Reshaping a Nanobody Against a Tetratricopeptide Repeat Protein

An arginine projects from a helix of the target, a bacterial tetratricopeptide repeat protein, and the starting nanobody curls the backbone of its CDR3 loop around it. Nearby lie a patch of leucines and a cluster of charged side chains. Structures and outcomes alike are computed, with every effect described here resting on a model's assessment of the interface and none on a measurement.

The target sequence is MTGQDFRQLVRQGIAAADQGNTLDALLHLETAARLGSTPTLASYLGYCLARERQEFKEAASLCRQALTKEPEKAIHYLNLGRVFLAAGEKRLAVNAFQQGLKRERHRLILEELKRLGIRRRPVVPPLSRSHPVNKYLGLAFTRLRMR

The starting nanobody is QVQLVESGGGLVQAGGSLRLSCAVSGRNTSRYTAGWFRQAPGKEREFVAGISLRYGFTYVADSAKGRFTISRDNAKNSVYLQMDSLKPEDTALYYCAAMGNSLYDDYTDESFYDYWGQGTQVTVSS

The predicted pose of the binder on its target:
């Protein structure tokens, strides 16, 4: 197995995931994970684990690990937001999507926000105001740090 | 519950190498992230490296990048920290720790790690 095999598996997994075929994506991405690790592999693997196996906590952790290495890439925020949606955490998902749009314009994030009913709001200016999601996220961080 | 036992610490000359081991036991250990932390005298404990036990994704602090490698051997339920090009400032008590995953976690923040070993001393002489 070569580095070219790893890249091909990741590309196949991403393509399947973007088409909504998360079962096929998971199969490719888990195979790739035996060969290597990259931030893109981690965040997509997280999304697919959330959808196919309801492993929401591990999935979120994988997406955040990708964000630690590549905080500027909107794709990791898309995947994290989708993990939160699968977990039933709509407010967290909206916050993740909006954080992703602060980094770069991303079509799939815009589509997710539209599906959630955010299609009337300008993407940038509402994110700069005191948003209920920001208050919610701050509270969650405080509770986690008190461990 | 998870138990962690470190080994492999000792005295080494600057520029040398040392390999730390952490034996991980308990139920469902593959669902954890394992991390190495260190505490030098008079300093706060700091993150060194971490690894997802299920998928092997690794994370290394900037101070150790390029010199330290974290790895795992699931057949032996063990995590390893290979430390190369050691410097006197690497002198510290090294801890192995494990965290369960959560919707909100930070693998570099020790407060998320629920299980800790006793530590193994690494001393690097000039």
């Amino acid at each position: 197995m070569t580095g070219q095999d790893f890249r091909q598996l990741v590309r196949q997994g991403i393509a399947a995931a973007d088409q909504g075929n998360t079962l096929d994506a998971l199969l490719h991405l888990e195979t790739a994970a035996r060969l290597g690790s990259t931030p893109t592999l981690a965040s997509y693997l997280g999304y697919c684990l959330a959808r196919e196996r309801q492993e929401f906590k591990e999935a979120a952790s994988l997406c955040r690990q990708a964000l630690t290495k590549e905080p500027e890439k909107a794709i990791h925020y898309l995947n994290l937001g989708r993990v939160f949606l699968a977990a039933g955490e709509k407010r967290l998902a909206v916050n993740a999507f909006q954080q992703g749009l602060k980094r770069e314009r991303h079509r799939l994030i815009l589509e997710e926000l539209k599906r959630l009913g955010i299609r009337r709001r300008p993407v940038v200016p509402p994110l700069s105001r005191s948003h209920p999601v920001n208050k919610y996220l701050g509270l969650a961080f405080t509770r986690l740090r008190m461990r | 519950q998870v138990q962690l036992v470190e080994s492999g610490g000792g005295l080494v000359q600057a520029g040398g190498s040392l390999r730390l081991s952490c034996a991980v036991s308990g139920r469902n250990t593959s669902r954890y992230t394992a991390g190495w932390f260190r505490q030098a005298p008079g300093k706060e404990r700091e993150f060194v490296a971490g690894i997802s036990l299920r998928y092997g994704f690794t994370y290394v602090a900037d101070s150790a990048k390029g010199r330290f490698t974290i790895s795992r051997d699931n057949a032996k339920n063990s995590v390893y920290l290979q430390m190369d090009s050691l410097k006197p400032e690497d002198t510290a008590l090294y801890y192995c720790a494990a965290m369960g995953n959560s919707l909100y976690d930070d693998y570099t923040d020790e407060s998320f790690y629920d299980y800790w070993g006793q530590g193994t001393q690494v001393t690097v002489s000039s």

Residues are numbered sequentially along each chain, without an antibody numbering scheme. The arginine is target R64, which hydrogen bonds to the backbone of binder S102, L103 and D105. Binder L103 also rests against target F56 and F84. In CDR2, binder Y55 and F57 cover the patch formed by target L41, L45, L49 and L62, while binder R54 faces the charged cluster. Each variant is built on the working design, the best so far, and compared with it. All changes are in the binder.

Y59R is expected to reduce affinity. The CDR2 tyrosine hydrogen bonds to target Q65 and lies against Q65 and K69. With arginine in its place, the model finds no reliable binding arrangement, so there are no new contacts to read. A plausible explanation is that the change removes a flat packing surface and brings a positive charge near the target lysine. The tyrosine stays.

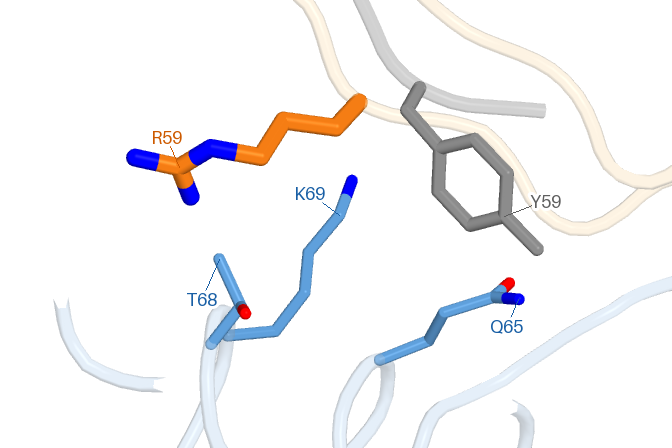
Y59R is shown near target Q65, T68 and K69, with the old side chain gray, the new one orange and target residues blue. The close-ups each come from a single predicted structure, whose polar contacts are dashed; the text follows the consensus of the predictions, so the two can differ.

D109Y is expected to reduce affinity sharply. This CDR3 aspartate has no consistent contact with the target, yet the tyrosine variant cannot be placed with confidence. The contacts do not explain the loss, although an effect on the shape of the loop is possible. The starting sequence remains the working design.

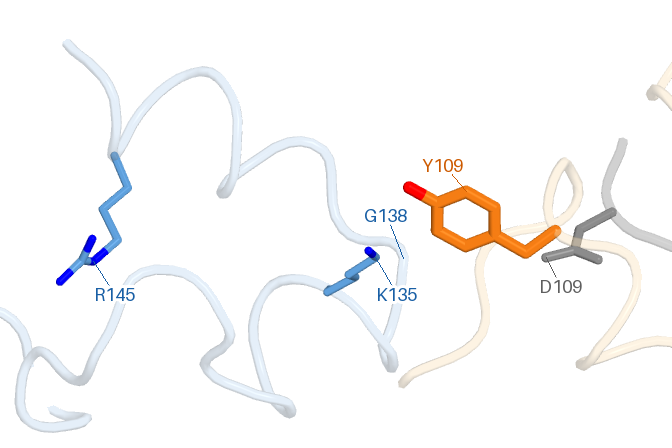
D109Y is shown with target K135, G138 and R145.

For R54Y+D109E, a large drop in affinity is expected. Binder R54 forms salt bridges with target E55 and E58, despite the nearby positive charge of target R53. Tyrosine cannot form these ion pairs, while glutamate at 109 keeps the charge and lengthens the side chain. The modelled complex becomes uncertain. Lost salt bridges are a reasonable suspect, but the two changes cannot be separated, and neither is kept.

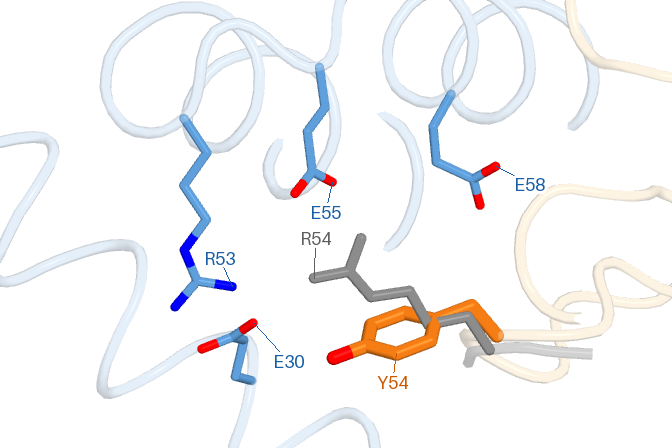
R54Y is shown among target E30, R53, E55 and E58.

L103V is expected to reduce affinity greatly. The leucine packs against target F56, F84 and E89, and its backbone bonds to R64. Valine is also hydrophobic, but it is one carbon shorter and branches right beside the backbone. No dependable pose emerges, perhaps because valine cannot reach the aromatic rings while the main chain stays by the arginine. Leucine is retained.

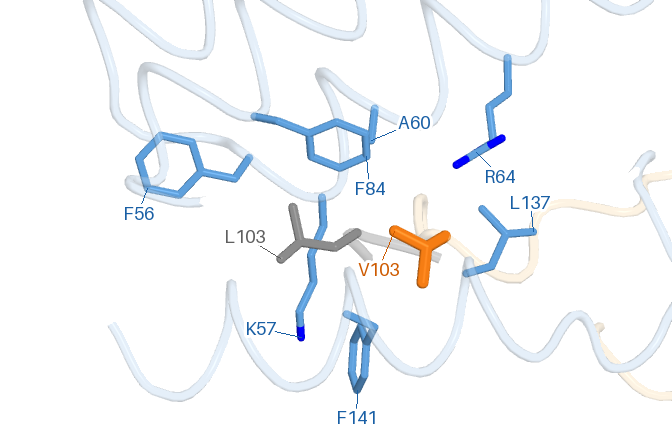
L103V is shown with target F56, A60, R64 and F84 among its neighbors.

D105G is expected to enhance affinity. The aspartate forms a salt bridge with target R64 and both touches and hydrogen bonds to target S61. Glycine gives these up and keeps only the backbone hydrogen bond to R64, and binder N101 loses its bond to S61 as well. The contacts alone therefore do not account for the gain. Glycine may let the loop turn more comfortably, or spare it the cost of stripping water from a carboxylate. A salt bridge in a model is not necessarily a net benefit. D105G enters the working design.

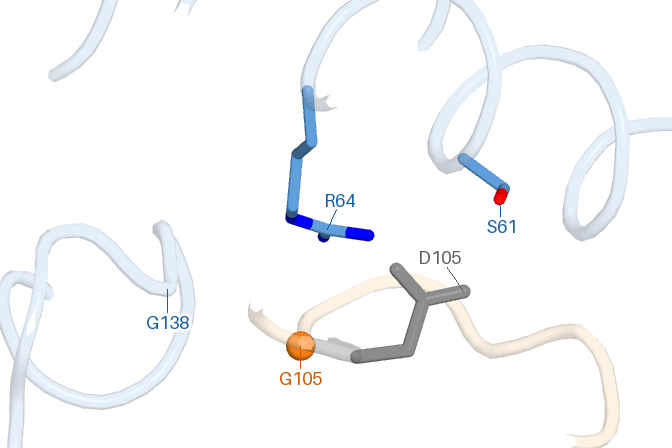
D105G is shown beside target S61, R64 and G138.

The pair F57Y+D109Y is expected to reduce affinity severely. Binder F57 sits in a largely nonpolar hollow lined by target S37, L41, A42, L45 and L62. Tyrosine adds a hydroxyl that would need room and a polar partner there, and the model no longer settles on a pose. However, D109Y was already damaging on its own in the starting design, so this result says little about F57Y. Both are discarded.

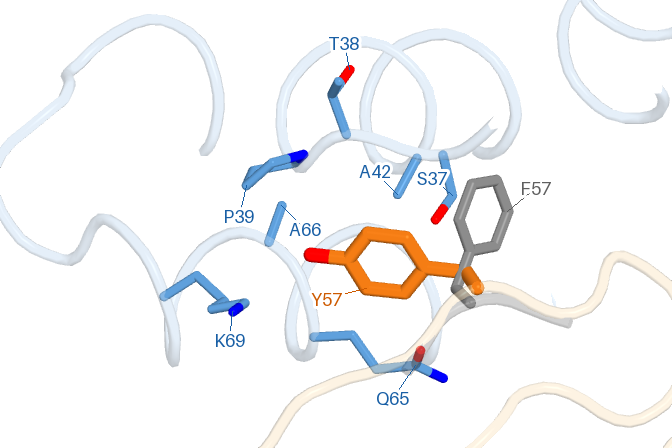
F57Y is shown near target S37, T38, A42 and Q65.

With R54V, affinity is expected to fall steeply. In the working design, the arginine pairs with target E55 and E58 and also packs along E58. Valine has neither the charge nor the reach for this, and its placement on the target is unresolved. Because this change stands alone, it suggests that attraction to the glutamates outweighs any repulsion from target R53, a reading that also fits R54Y+D109E. R54 stays.

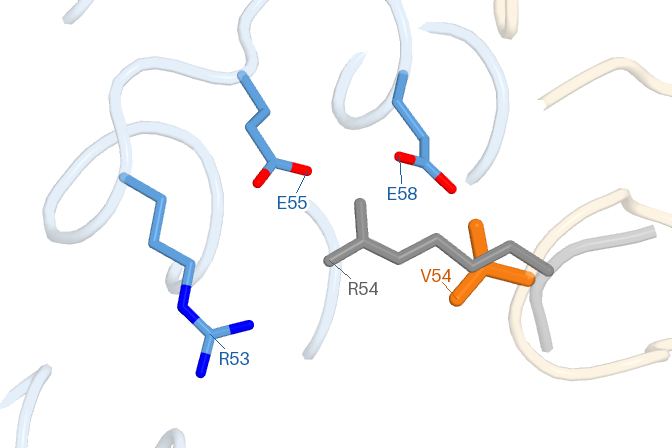
R54V is laid onto the earlier design's pose, beside target R53, E55 and E58.

Y55D is expected to reduce affinity by a wide margin. The tyrosine ring lies across target L45, L49 and L62, and its hydroxyl bonds to target E30. The aspartate variant yields no trustworthy complex. It would probably leave the leucines uncovered while setting a negative charge near target E30 and E58, a poor match on both grounds. The working design is unchanged.

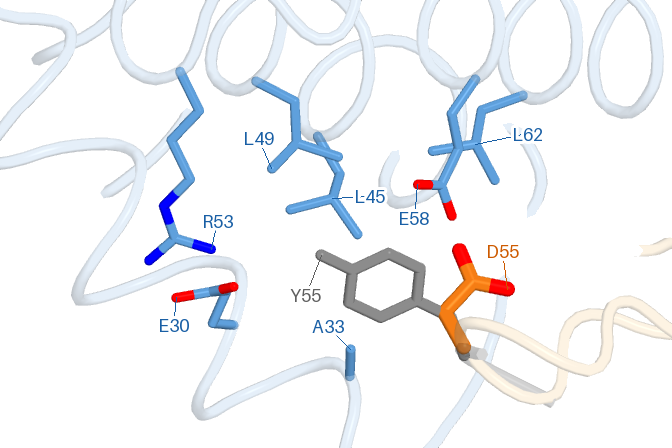
Y55D is laid onto the earlier design's pose, with target E30, L45, L49, E58 and L62.

A large reduction in affinity is expected from F57S. The phenylalanine fills the hollow around target A42, L45 and L62, whereas serine is small and polar, and the model cannot position the variant convincingly. The likely cause is the loss of buried hydrophobic surface, which a short hydroxyl side chain cannot replace. F57 is kept.

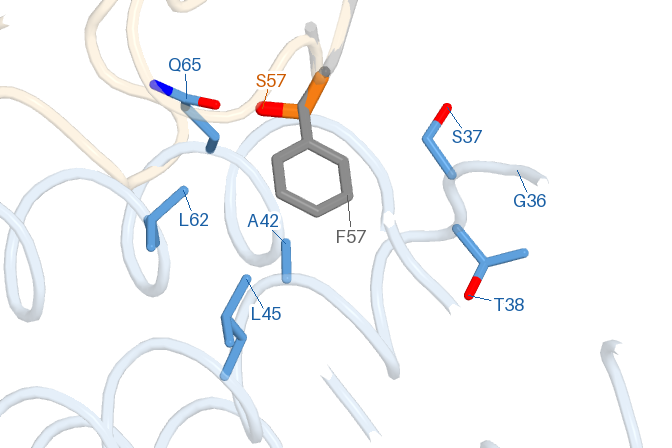
F57S is laid onto the earlier design's pose, near target S37, A42, L45 and L62.

F57Y+Y59F is expected to reduce affinity markedly. Together these changes move a hydroxyl from one CDR2 ring to another. Before them, F57 occupies its hollow and Y59 packs against target T68 and K69; afterward, the binding mode is in doubt. Both variants containing F57Y fare badly, as they would if the hollow excluded a hydroxyl, but each carries a second change that could be responsible. The pair is dropped.

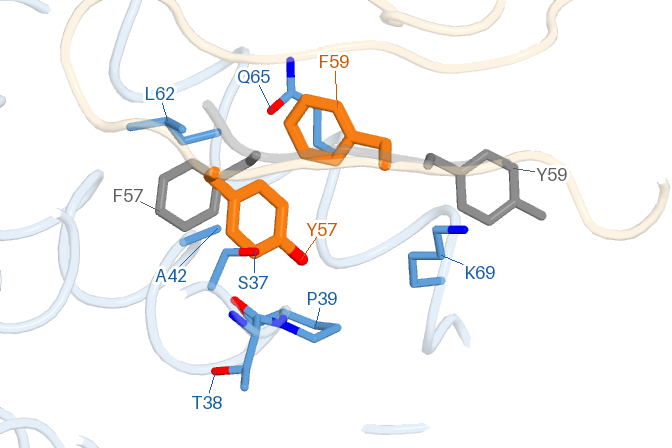
F57Y and Y59F are shown with target S37, A42, L62, Q65 and K69.

S102W is expected to cause a major loss of affinity. The serine contributes through its backbone, which hydrogen bonds to target R64. Tryptophan has the same backbone atoms, yet no credible pose results. Its bulky indole may crowd the interface or bend the loop away from the arginine, so a backbone contact need not leave the side chain free to vary. Serine remains.

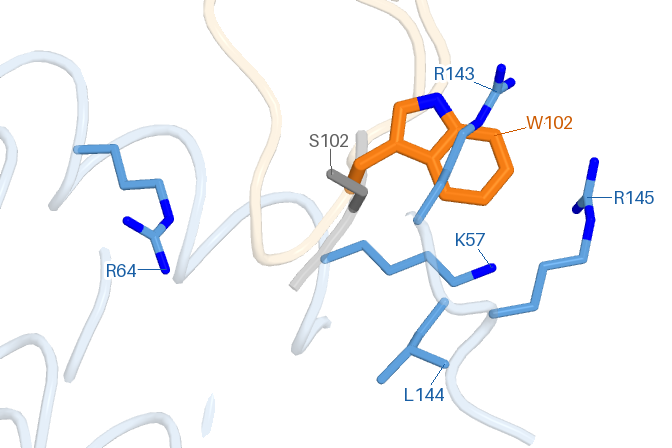
S102W is shown with target K57, R64, R143, L144 and R145.

Y104W+G105F is expected to reduce affinity substantially. Binder Y104 only grazes target R64 and G138, and G105 bonds to R64 through its backbone. With both enlarged, the model loses any firm placement of the nanobody. Since glycine outperforms aspartate at 105, a phenyl ring there may well be too large, though the tryptophan could also be at fault. Neither change is adopted.

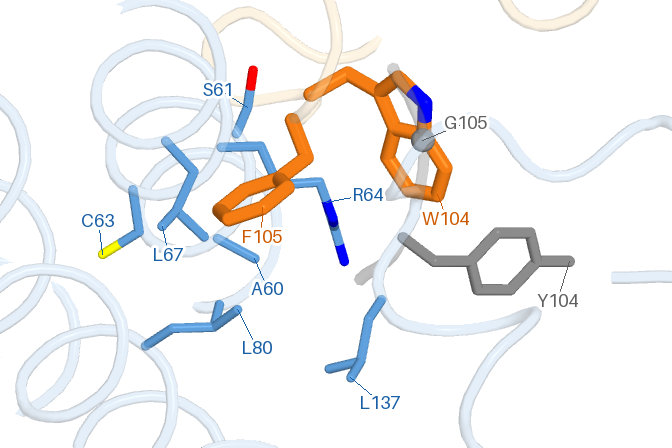
G105F and Y104W are laid onto the earlier design's pose, near target A60, S61, R64 and L67.

F112V is expected to leave affinity about the same. Neither phenylalanine nor valine at this CDR3 position makes a lasting contact with the target. Elsewhere, binder Y55 gains packing against target E30, with no evident benefit. Position 112 seems to tolerate a smaller hydrophobic residue, but the working design keeps F112.

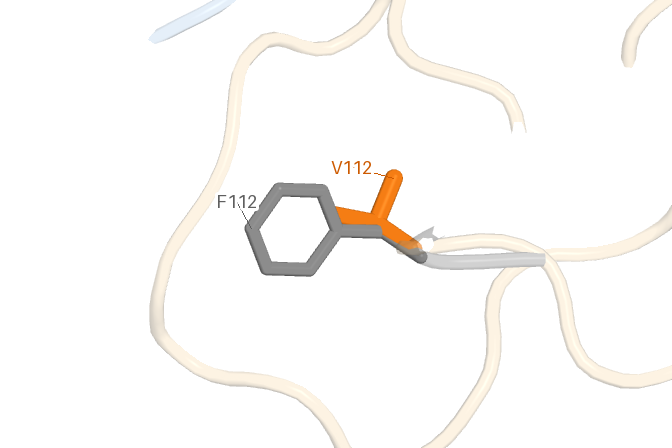
F112V is shown with the old binder laid onto the new pose, and no target residue is close enough to be drawn.

Little change in affinity is expected from Y55F+Y104L. Phenylalanine at 55 loses the hydrogen bond to target E30 but still covers L45, L49 and L62. Leucine at 104 remains peripheral, brushing target R64, F84, L137 and G138. Unless the two changes offset each other, the comparison with Y55D suggests that the ring at 55 matters more than its hydroxyl. With no advantage, the pair is set aside.

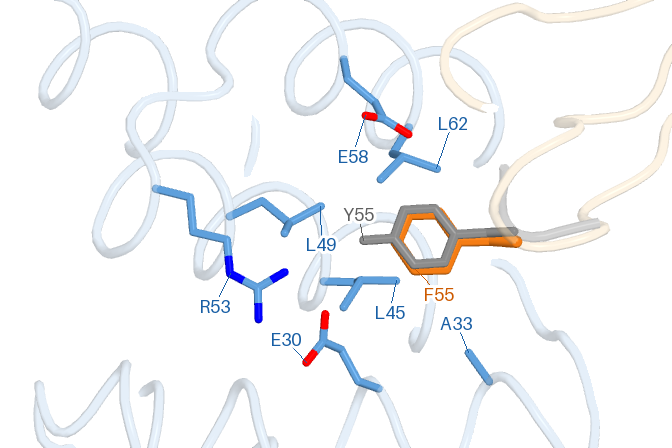
Y55F is shown with target E30, L45, L49 and L62.

S52T is expected to enhance affinity. The CDR2 serine makes only glancing contact with target Q65, whereas threonine packs against it. Binder L103 also gains contact with target K57. Threonine keeps the hydroxyl and adds a methyl group, which probably fills a small gap without disturbing the neighboring aromatic residues. S52T joins D105G in the working design.

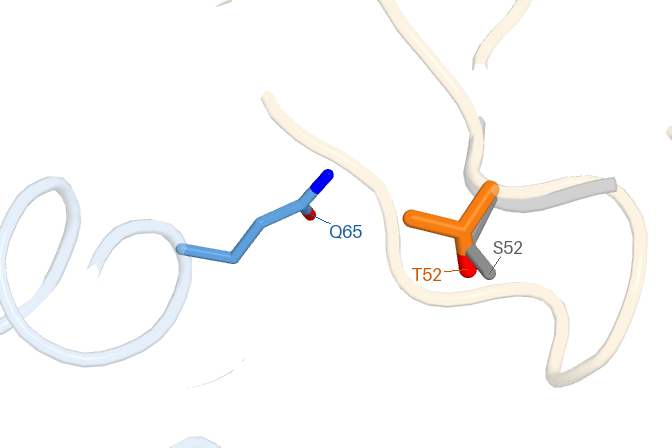
S52T is shown beside target Q65.

With Y107Q, affinity is expected to rise. The tyrosine leans on target Q65 and T68, while the glutamine hydrogen bonds to Q65. The backbone of binder S102 also gains a bond to target S61. This face of the helix is polar, and a flexible amide that can both donate and accept hydrogen bonds appears to suit it better than a large ring. Y107Q is carried forward.

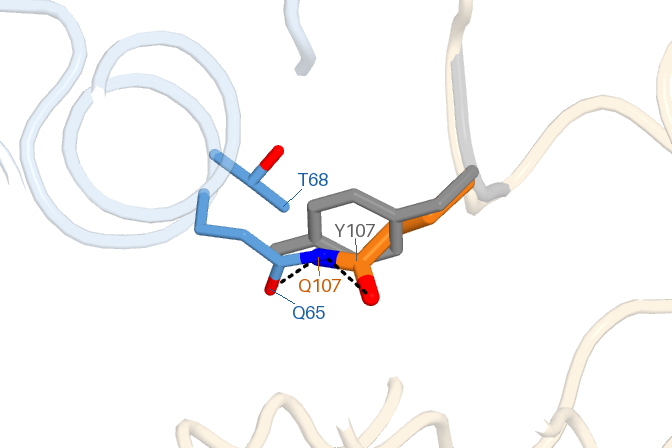
Y107Q is shown with target Q65 and T68, with the old binder laid onto the new pose.

G100E+T108I is expected to enhance affinity. Position 100 has no regular target contact as either glycine or glutamate, and position 108 just skims target T68 as either threonine or isoleucine. The differences appear elsewhere. Binder N101 gains a hydrogen bond to target E58, binder R54 loses the salt bridges it has by this stage with target E30 and E58, and binder Y55 loses contact with target A33. These shifts do not clearly explain the gain, which might come from a change in CDR3 conformation and cannot be assigned to either residue. Both are kept.

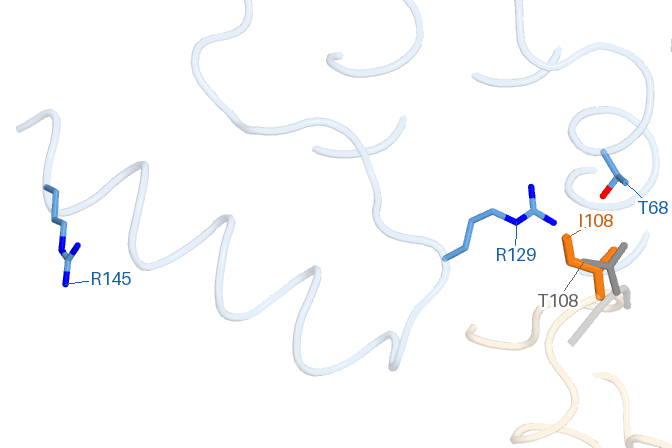
T108I is shown with target T68, R129 and R145.

The best design overall carries S52T+G100E+D105G+Y107Q+T108I. It is expected to have much higher affinity than the starting nanobody, and its interface is modelled with confidence.

Its sequence is QVQLVESGGGLVQAGGSLRLSCAVSGRNTSRYTAGWFRQAPGKEREFVAGITLRYGFTYVADSAKGRFTISRDNAKNSVYLQMDSLKPEDTALYYCAAMENSLYGDQIDESFYDYWGQGTQVTVSS

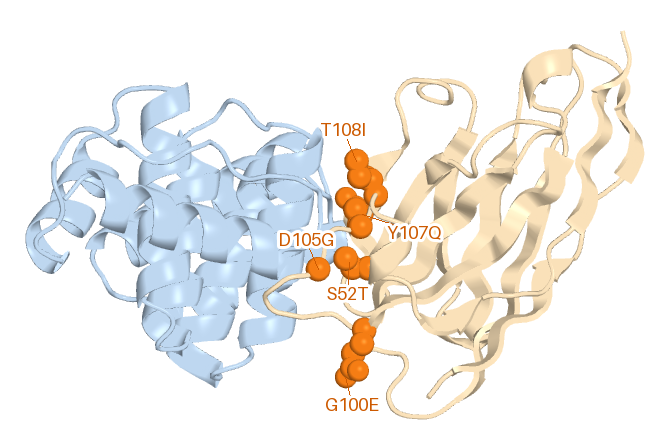
The final complex is shown with the target pale blue, the binder pale orange and the side chains that differ from the start as orange spheres.

Against this target, the predictions favor a hydrophobic core with well-fitted polar edges. In CDR2, they favor phenylalanine at 57 in the hollow by target L41, A42, L45 and L62, and an aromatic ring at 55 over the neighboring leucines. Arginine at 54 supplies a long, positive partner for target E55, tyrosine at 59 lies along target T68 and K69, and threonine at 52 fits against target Q65.

In CDR3, the predictions favor a backbone that wraps target R64, with a small serine at 102, leucine at 103 reaching target F56 and F84, and glycine at 105. N101 bonds to target E58 and S61, and glutamine at 107 to target Q65 and T68. E100 and I108 are supported only as a pair, while 104 and 112 appear to allow some variation. The predictions argue against small polar residues over the leucine patch, an uncharged residue at 54, a positive one at 59, a shorter side chain at 103, and bulky rings at 102 and probably 105. They also disfavor tyrosine in place of D109, even though that aspartate has no steady contact with the target.